# A nanobody against the helix and strand face of UPF0235 protein BHK69_03685

The target is UPF0235 protein BHK69_03685 from Alphaproteobacteria, and the sequence used here may be only one domain of it. The site poses a mixed chemical problem. One side is a helix rich in alanine and leucine, which offers a shallow, nonpolar surface with few polar handles. Beside it run strands that carry a tryptophan and several glutamates, with a short proline-containing loop at the edge. A good binder has to cover the greasy helix and still satisfy the acidic groups next to it. The structures and the verdicts on binding below are all computed, and none of them has been measured.

Target sequence: MPAWRESPDGLLLSVRLTPRGGRDGLDGVETLADGREVLKVRVRASPSDGEANAALVALLAKLLGLPRSRVTLVAGASARSKTVLLEGDSATLLARLAAFLAAG

Starting nanobody sequence: QVQLVESGGGLVQAGGSLRLSCAASERLFRIYDMGWFRQAPGKEREFVAAISLVGGKTDYADSVKGRFTISRDNNKNTISLQMNSLKPEDTAVYYCAAIPVLSTLRREERYEHWGQGTQVTVSS

Modelled complex:
């Protein structure tokens, strides 16, 4: 299962969040033990769920050129593995994510 | 409907060249990376080459590196595999395949769409 899927409202991302990562960024895609893929994300924010989640939303909004209101944490608020909804054209969002990972 | 159609296979003498092509739908070309695999008689299918949607990053199996070149034409929604300095060991059915972007390009099990294959035969 890929790290993303399309939905009627946009793009759903599966994310593995690492707080206290030194700097904010995308670390590529990881395959979990069950075969699912997740996008690895680092944030500088503390490990507290609220701060880490807010940093994740802010980072994705910034990287993708979306307002914060179009980036919604829809599952996994208390887990490292999270699902994020990105409202917008899925192909455009995917191309931006891929470009970011290719550059980094 | 997502379909992949290979063409360009055939018979060639060792040392010769062939160019394979794979046509795909526009939607596939927007959200998938593309690759080539091959399967020789009696062997498992193996990775040959892949090219990413963004940046055109390429990856090649060691056995073909320097001899094969993968390329992508977004205007025609095709990828191609230029195969030079062909050897009898390159004889196989070659499959075009598509993998969702943001995936590990060598992981065969991640490829979701496959063509029917085209035969390449290299005679000594």
């Amino acid at each position: 299962m890929p790290a993303w899927r399309e939905s009627p409202d946009g793009l759903l991302l599966s994310v593995r969040l690492t707080p206290r990562g030194g700097r904010d960024g995308l670390d590529g895609v990881e395959t979990l033990a069950d075969g699912r893929e997740v996008l690895k994300v680092r944030v500088r924010a503390s490990p507290s769920d609220g701060e880490a989640n807010a940093a994740l939303v802010a980072l994705l909004a910034k990287l993708l050129g979306l307002p914060r209101s179009r980036v919604t944490l829809v599952a996994g608020a208390s887990a490292r593995s999270k699902t994020v909804l990105l409202e917008g054209d899925s192909a455009t969002l995917l191309a931006r994510l891929a470009a970011f990972l290719a550059a980094g | 409907q997502v379909q992949l159609v290979e063409s360009g296979g055939g018979l060639v003498q060792a040392g010769g060249s062939l160019r394979l092509s794979c046509a795909a739908s526009e939607r596939l070309f927007r959200i998938y990376d593309m690759g080539w695999f091959r399967q020789a008689p009696g062997k498992e299918r193996e990775f040959v080459a892949a090219i990413s949607l963004v940046g055109g990053k390429t990856d090649y199996a060691d056995s073909v590196k320097g001899r094969f070149t993968i390329s992508r034409d977004n205007n025609k929604n095709t990828i191609s595999l230029q195969m030079n300095s062909l050897k009898p060991e390159d004889t196989a059915v070659y499959y075009c395949a598509a993998i969702p972007v943001l995936s590990t390009l060598r992981r065969e099990e991640r490829y979701e769409h496959w063509g029917q294959g085209t035969q390449v035969t290299v005679s000594s």

Residues are numbered sequentially along each chain, not by an antibody scheme. In the starting model, CDR1 of the binder places Arg27 in a salt bridge with target Glu6, Arg30 in one with target Asp89, and Ile31 against Trp4, Ala91 and Leu94. Val54 in CDR2 covers helix alanines. CDR3 supplies the rest: Pro100, Val101 and Leu102 lie along Trp4 and the helix, while Ser103 and Arg110 engage Glu37. This design is the first current lead.

1. The first variant is E112L, near the end of the binder's CDR3. Glu112 makes only glancing contact with target Pro2 in the current lead. Here's what E112L does to this binder: it is predicted to lower affinity. The lead stays as it is. The model does not settle on a reliable placement for Leu112, so no new contacts can be read. A glancing contact is too little to explain the loss.

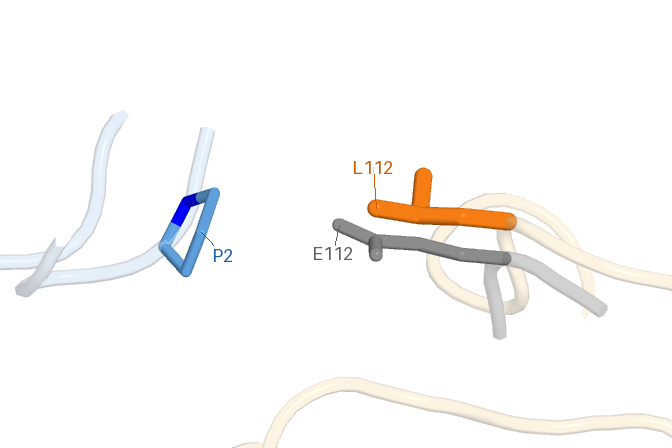
Close-up of E112L with target residue Pro2; the old side chain is gray, the new one orange and the target blue. Only one of the repeated predictions is pictured each time, with dashes for its possible hydrogen bonds; the text goes by what most predictions agree on, which may be fewer bonds.

2. The next variant combines I31E + L102I + R110N. In the lead, Ile31 sits against target Trp4, Ala91 and Leu94; Leu102 covers Trp4, Leu97 and Ala98; and Arg110 forms a salt bridge with Glu37 and a side-chain hydrogen bond to the backbone of Gly35. I31E + L102I + R110N was evaluated for its effect on binding to the target, and the predicted call is strongly unfavorable. The lead is kept. None of the three new residues has a dependable modelled position. Putting a charge on a nonpolar patch and removing one that faces Glu37 may both contribute, but the mutations came together and their shares cannot be separated.

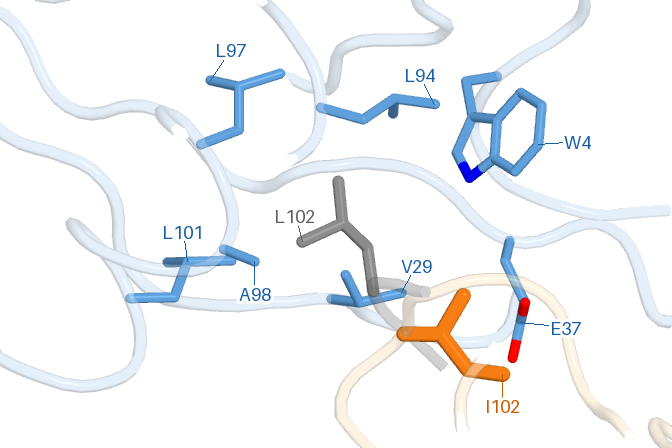
Close-up of L102I, with the variant laid onto the earlier design's pose, near target residues Trp4, Leu94, Leu97 and Ala98.

3. I31P returns to CDR1 with a single mutation. The residue being replaced, Ile31, rests against target Trp4, Ala91 and Leu94. The short version for I31P: likely worse binding. The current lead does not change. Pro31 has no trustworthy contacts in the model. A plausible reason is that proline offers less nonpolar bulk than isoleucine to cover this patch.

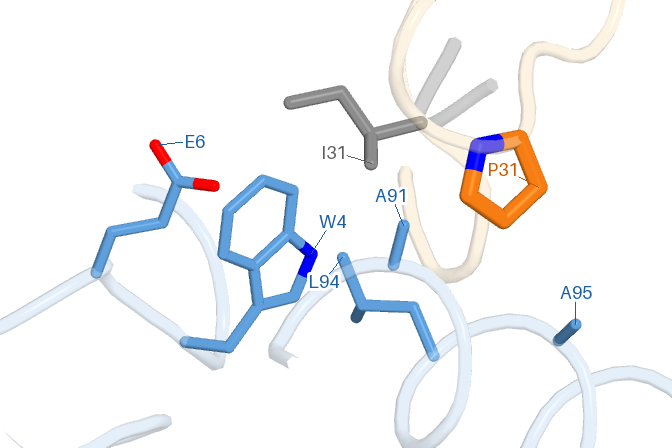
Close-up of I31P with target residues Trp4, Ala91 and Leu94 among those drawn.

4. I31T tests the same position with a side chain shaped much like valine but carrying a hydroxyl. Again it replaces Ile31 and its nonpolar contacts with target Trp4, Ala91 and Leu94. Here's what I31T does to this binder: it is predicted to lower affinity. The lead is retained. The model gives Thr31 no reliable contacts. Threonine is smaller and more polar than isoleucine, which probably suits this greasy surface less well.

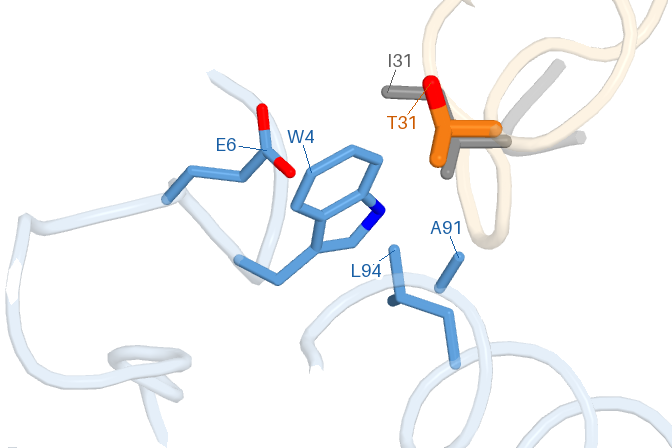
Close-up of I31T with target residues Trp4, Glu6, Ala91 and Leu94.

5. R30K changes the CDR1 neighbor. Arg30 forms a salt bridge with target Asp89 and lies against Ala91. R30K was evaluated for its effect on binding to the target, and the predicted call is favorable. The variant becomes the current lead, so Lys30 is carried forward. Lysine keeps the positive charge, yet the model shows it making only light contact with Ala91 and no salt bridge with Asp89. The contacts therefore do not explain the gain.

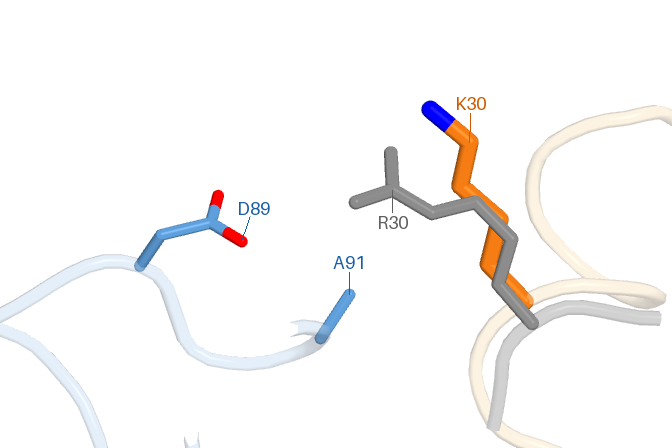
Close-up of R30K with target residues Asp89 and Ala91.

6. P100L falls at the start of the binder's contacting stretch of CDR3. Pro100 sits against target Pro2 and Trp4. The short version for P100L: likely much worse binding. The lead, with Lys30, stands. No reliable placement emerges for Leu100. Leucine is also nonpolar, so greasiness alone does not account for the loss; proline's rigid backbone may help hold the loop in shape.

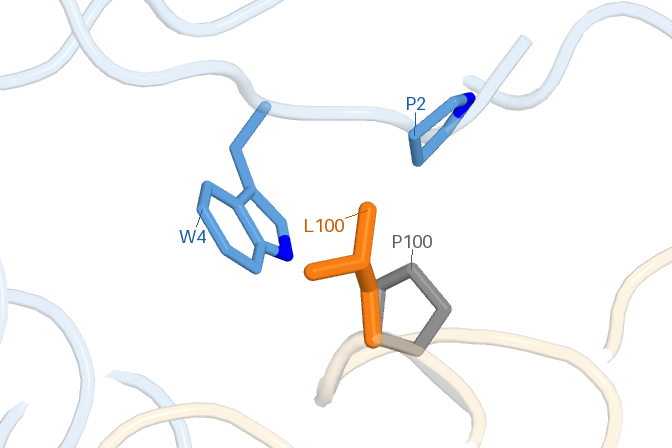
Close-up of P100L with target residues Pro2 and Trp4.

7. K30W puts a large aromatic ring where the lead has Lys30, which touches target Ala91 only lightly. Here's what K30W does to this binder: it is predicted to lower affinity by a wide margin. Lys30 remains in the lead. The modelled position of Trp30 is too uncertain to read contacts from. The ring is bulky and uncharged, and either trait may be a poor match for a spot where both arginine and lysine are tolerated.

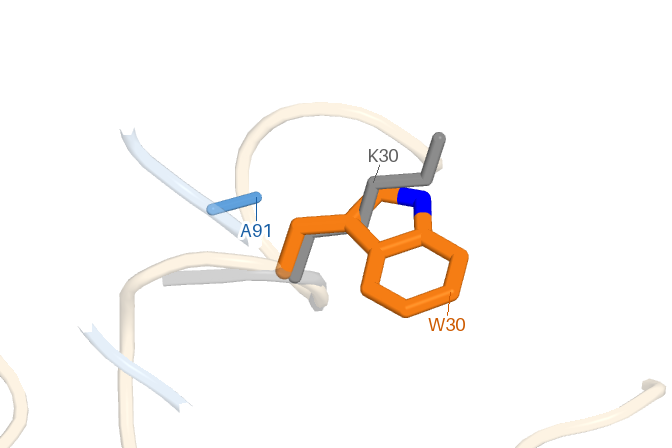
Close-up of K30W, with the variant laid onto the earlier design's pose, near target residue Ala91.

8. S103I swaps a small polar residue in CDR3 for a branched, nonpolar one. Ser103 hydrogen-bonds to target Glu37. S103I was evaluated for its effect on binding to the target, and the predicted call is unfavorable. The lead is unchanged. Ile103 lies against Pro2 and Glu37 but cannot hydrogen-bond through its side chain. Around it, Arg107 gains a salt bridge with Glu37 and Arg110 moves against Met1 and Pro2, while Arg110 gives up its bond to the backbone of Gly35 and Pro100 leaves Pro2. The likeliest cost is a nonpolar group set beside an acid.

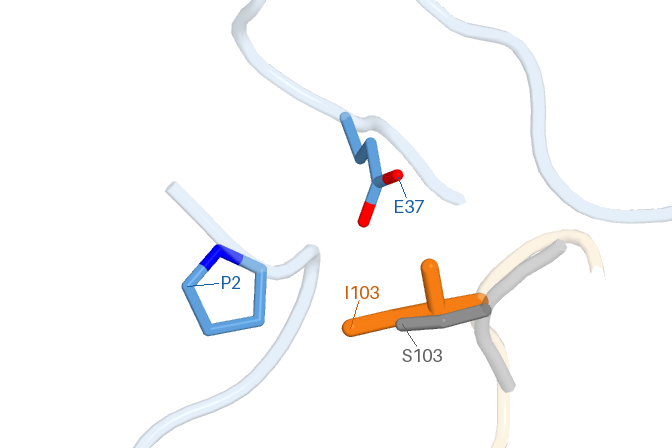
Close-up of S103I with target residues Pro2 and Glu37.

9. V101F enlarges a side chain in the middle of the binder's CDR3. Val101 bonds to target Trp4 through its own backbone, and its side chain lies against Trp4 and Leu94. The short version for V101F: likely worse binding. The lead holds. Phe101 keeps the backbone bond and the contact with Leu94 but loses the side-chain contact with Trp4. Thr104 newly hydrogen-bonds to Glu37, without rescuing the prediction. The larger ring probably fits less well in the space that valine fills.

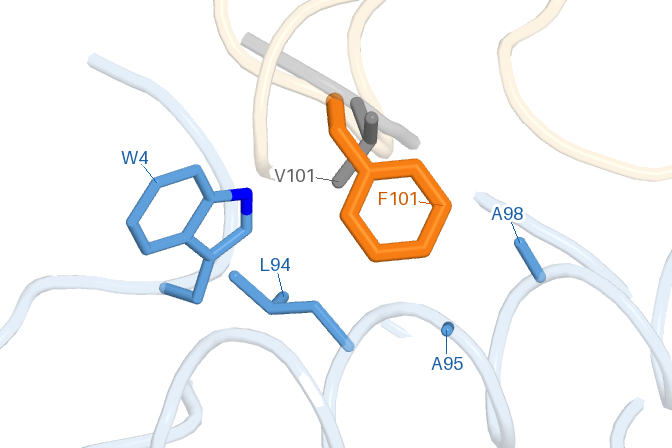
Close-up of V101F with target residues Trp4, Leu94, Ala95 and Ala98.

10. S103A trims the CDR3 serine to a methyl group, removing the hydroxyl that bonds to target Glu37. Here's what S103A does to this binder: it is predicted to lower affinity. Ser103 stays in the lead. Ala103 only grazes Glu37. Thr104 takes up hydrogen bonds to that glutamate, but Val54 loses contact with Ala95 and Arg110 no longer lies against Glu37. The missing hydroxyl is the simplest explanation, since alanine has nothing polar to offer the acid.

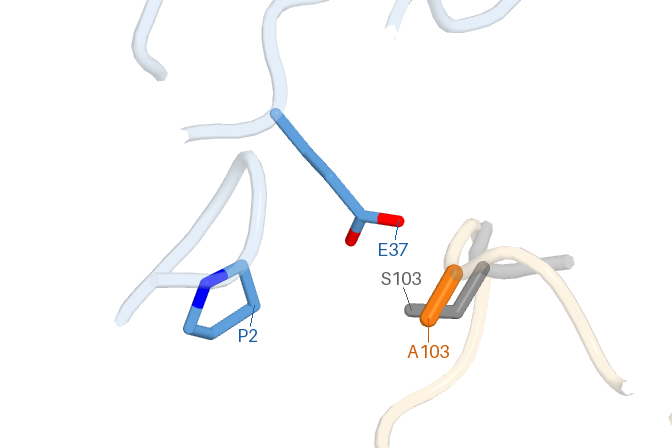
Close-up of S103A with target residues Pro2 and Glu37.

11. R110E reverses a charge in CDR3. Arg110 forms a salt bridge with target Glu37, lies against it, and bonds through its side chain to the backbone of Gly35. R110E was evaluated for its effect on binding to the target, and the predicted call is strongly unfavorable. The lead keeps Arg110. The model offers no dependable contacts for Glu110. The probable cause is repulsion, because the mutation brings one acid toward another.

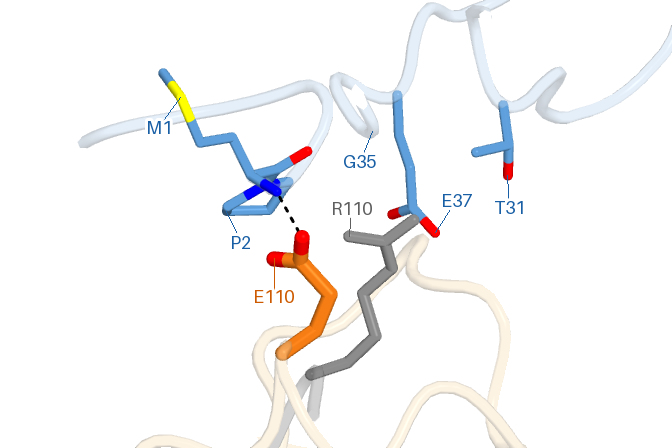
Close-up of R110E with target residues Pro2, Thr31, Gly35 and Glu37 among those drawn.

12. This variant joins R27H + L102I + S103G. In the lead, Arg27 forms a salt bridge with target Glu6, Leu102 covers Trp4, Leu97 and Ala98, and Ser103 hydrogen-bonds to Glu37. The short version for R27H + L102I + S103G: likely much worse binding. The lead is left alone. None of the three replacements is placed with any certainty. Weakening the charge facing Glu6 and removing the serine hydroxyl may each hurt, but this combination cannot assign the blame.

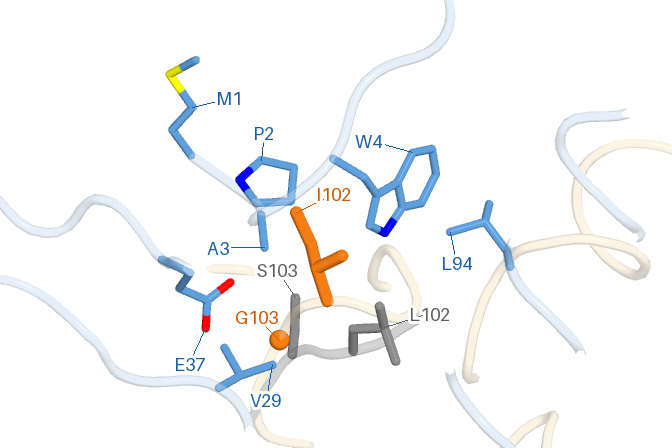
Close-up of L102I and S103G, with the variant laid onto the earlier design's pose, near target residues Trp4, Glu37 and Leu94.

13. I31L + S103Y + R110Y changes one CDR1 and two CDR3 positions. Ile31 sits against target Trp4, Ala91 and Leu94; Ser103 hydrogen-bonds to Glu37; Arg110 has its salt bridge with Glu37 and its bond to the backbone of Gly35. Here's what I31L + S103Y + R110Y does to this binder: it is predicted to raise affinity. All three mutations are carried into the new current lead. Leu31 now contacts Glu6 and Ala91. Tyr103 keeps a hydrogen bond to Glu37, adds one from its side chain to the backbone of Ala3, and lies against Ala3, Val29 and Glu37. Tyr110 bonds to Thr31 and rests against Glu37, without the old salt bridge. Leu102 also reaches Leu94, while Pro100 loses Pro2. Tyrosine's mix of ring and hydroxyl plausibly suits this border between greasy and polar surface, though no single mutation can be given the credit.

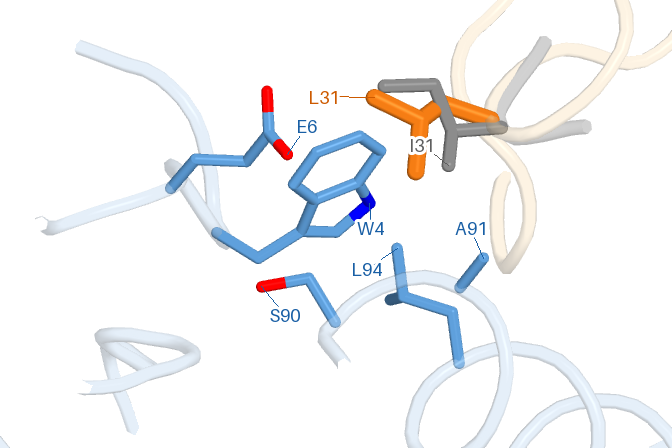
Close-up of I31L with target residues Trp4, Glu6, Ala91 and Leu94 among those drawn.

14. L31R places a long, positively charged side chain where the lead has Leu31, which touches target Glu6 and Ala91. L31R was evaluated for its effect on binding to the target, and the predicted call is strongly unfavorable. Leu31 stays in the lead. Arg31 has no reliable modelled contacts. Although Glu6 is close, the nonpolar surroundings probably make a charge costly here.

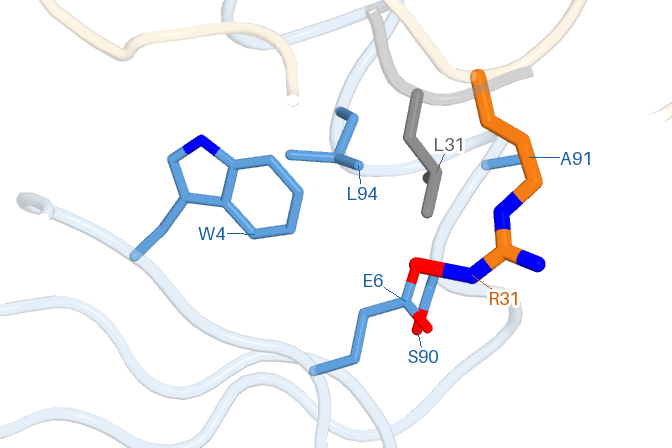
Close-up of L31R with target residues Trp4, Glu6, Ala91 and Leu94 among those drawn.

15. L31R + L102R + Y103I repeats that CDR1 mutation and adds two in CDR3. Leu102 covers target Trp4, Leu94, Leu97, Ala98 and Leu101, while Tyr103 holds its contacts with Ala3, Val29 and Glu37. The short version for L31R + L102R + Y103I: likely much worse binding. The lead is untouched. The model fixes none of the new side chains well enough to describe. L31R alone already carries a large predicted loss, so what the other two add remains unknown; a charge at 102 would face a largely nonpolar surface.

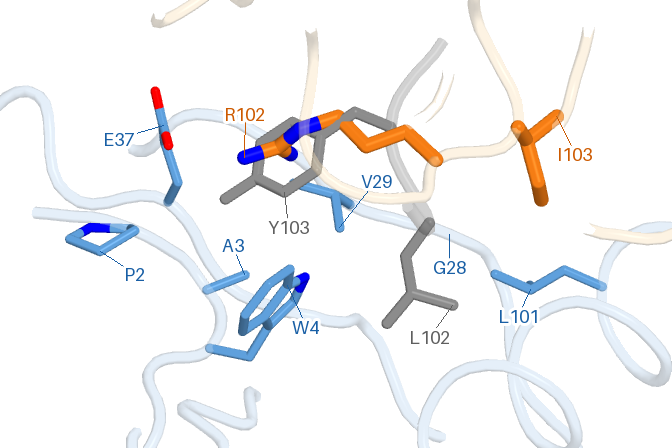
Close-up of L102R and Y103I, with the variant laid onto the earlier design's pose, near target residues Ala3, Trp4, Val29, Glu37 and Leu101.

16. T104N sits beside Tyr103 in CDR3. Thr104 has no lasting contact with the target in the lead. Here's what T104N does to this binder: it is predicted to raise affinity. The variant becomes the current lead. Asn104 makes no lasting target contact either. The one recorded gain is elsewhere, in CDR2, where the Lys57 side chain hydrogen-bonds to the backbone of target Ala102. How a CDR3 mutation would bring that about is unclear, so the contacts leave the improvement largely unexplained.

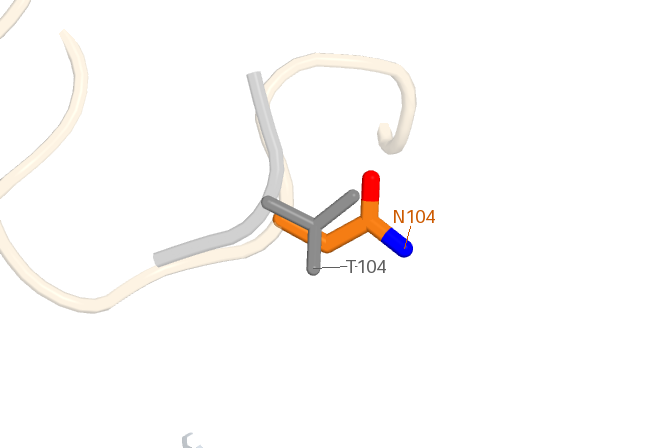
Close-up of T104N, where no target residue is close enough to be drawn.

The last lead is the best design overall, and its predicted binding is far better than that of the starting nanobody. It carries R30K + I31L + S103Y + T104N + R110Y.

Final nanobody sequence: QVQLVESGGGLVQAGGSLRLSCAASERLFKLYDMGWFRQAPGKEREFVAAISLVGGKTDYADSVKGRFTISRDNNKNTISLQMNSLKPEDTAVYYCAAIPVLYNLRREEYYEHWGQGTQVTVSS

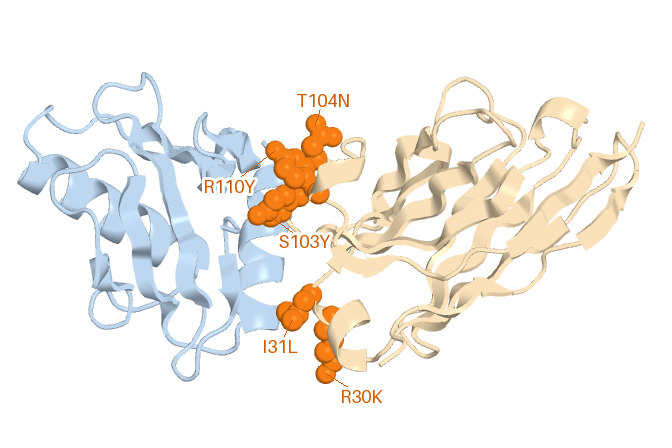
The whole final complex, with the target pale blue, the binder pale orange and the side chains that differ from the start shown as orange spheres.

For this target, the predictions favor a binder that lays nonpolar side chains along the helix and brings polar groups to the strands. Binder position 31 favors a mid-sized aliphatic residue: isoleucine and leucine both appear in leads, proline and threonine are predicted to be worse, and arginine much worse. Leucine's advantage over isoleucine is not isolated. Leu102 covers Leu97 and Ala98 in the final model, and every variant that replaces it does poorly, but always alongside other mutations. Val54 adds cover over the helix alanines and was never varied. Pro100 and Val101 are best left alone, since leucine at the first and phenylalanine at the second are both predicted to weaken binding.

Around Glu37, the predictions favor side chains that can hydrogen-bond. At position 103, serine outperforms alanine and isoleucine, and tyrosine appears in the best design, though it arrived with two other changes. At 110, arginine and tyrosine both occur in leads, whereas glutamate is strongly disfavored. Arg27 keeps its salt bridge with Glu6 throughout the leads, and histidine there was tried only in a losing combination. Position 30 favors lysine over arginine and rejects tryptophan, for reasons the contacts do not show. Asparagine at 104 is favored, and leucine at 112 disfavored, with equally little explanation. Above all, the predictions advise against charges at position 31 and against an acid facing Glu37.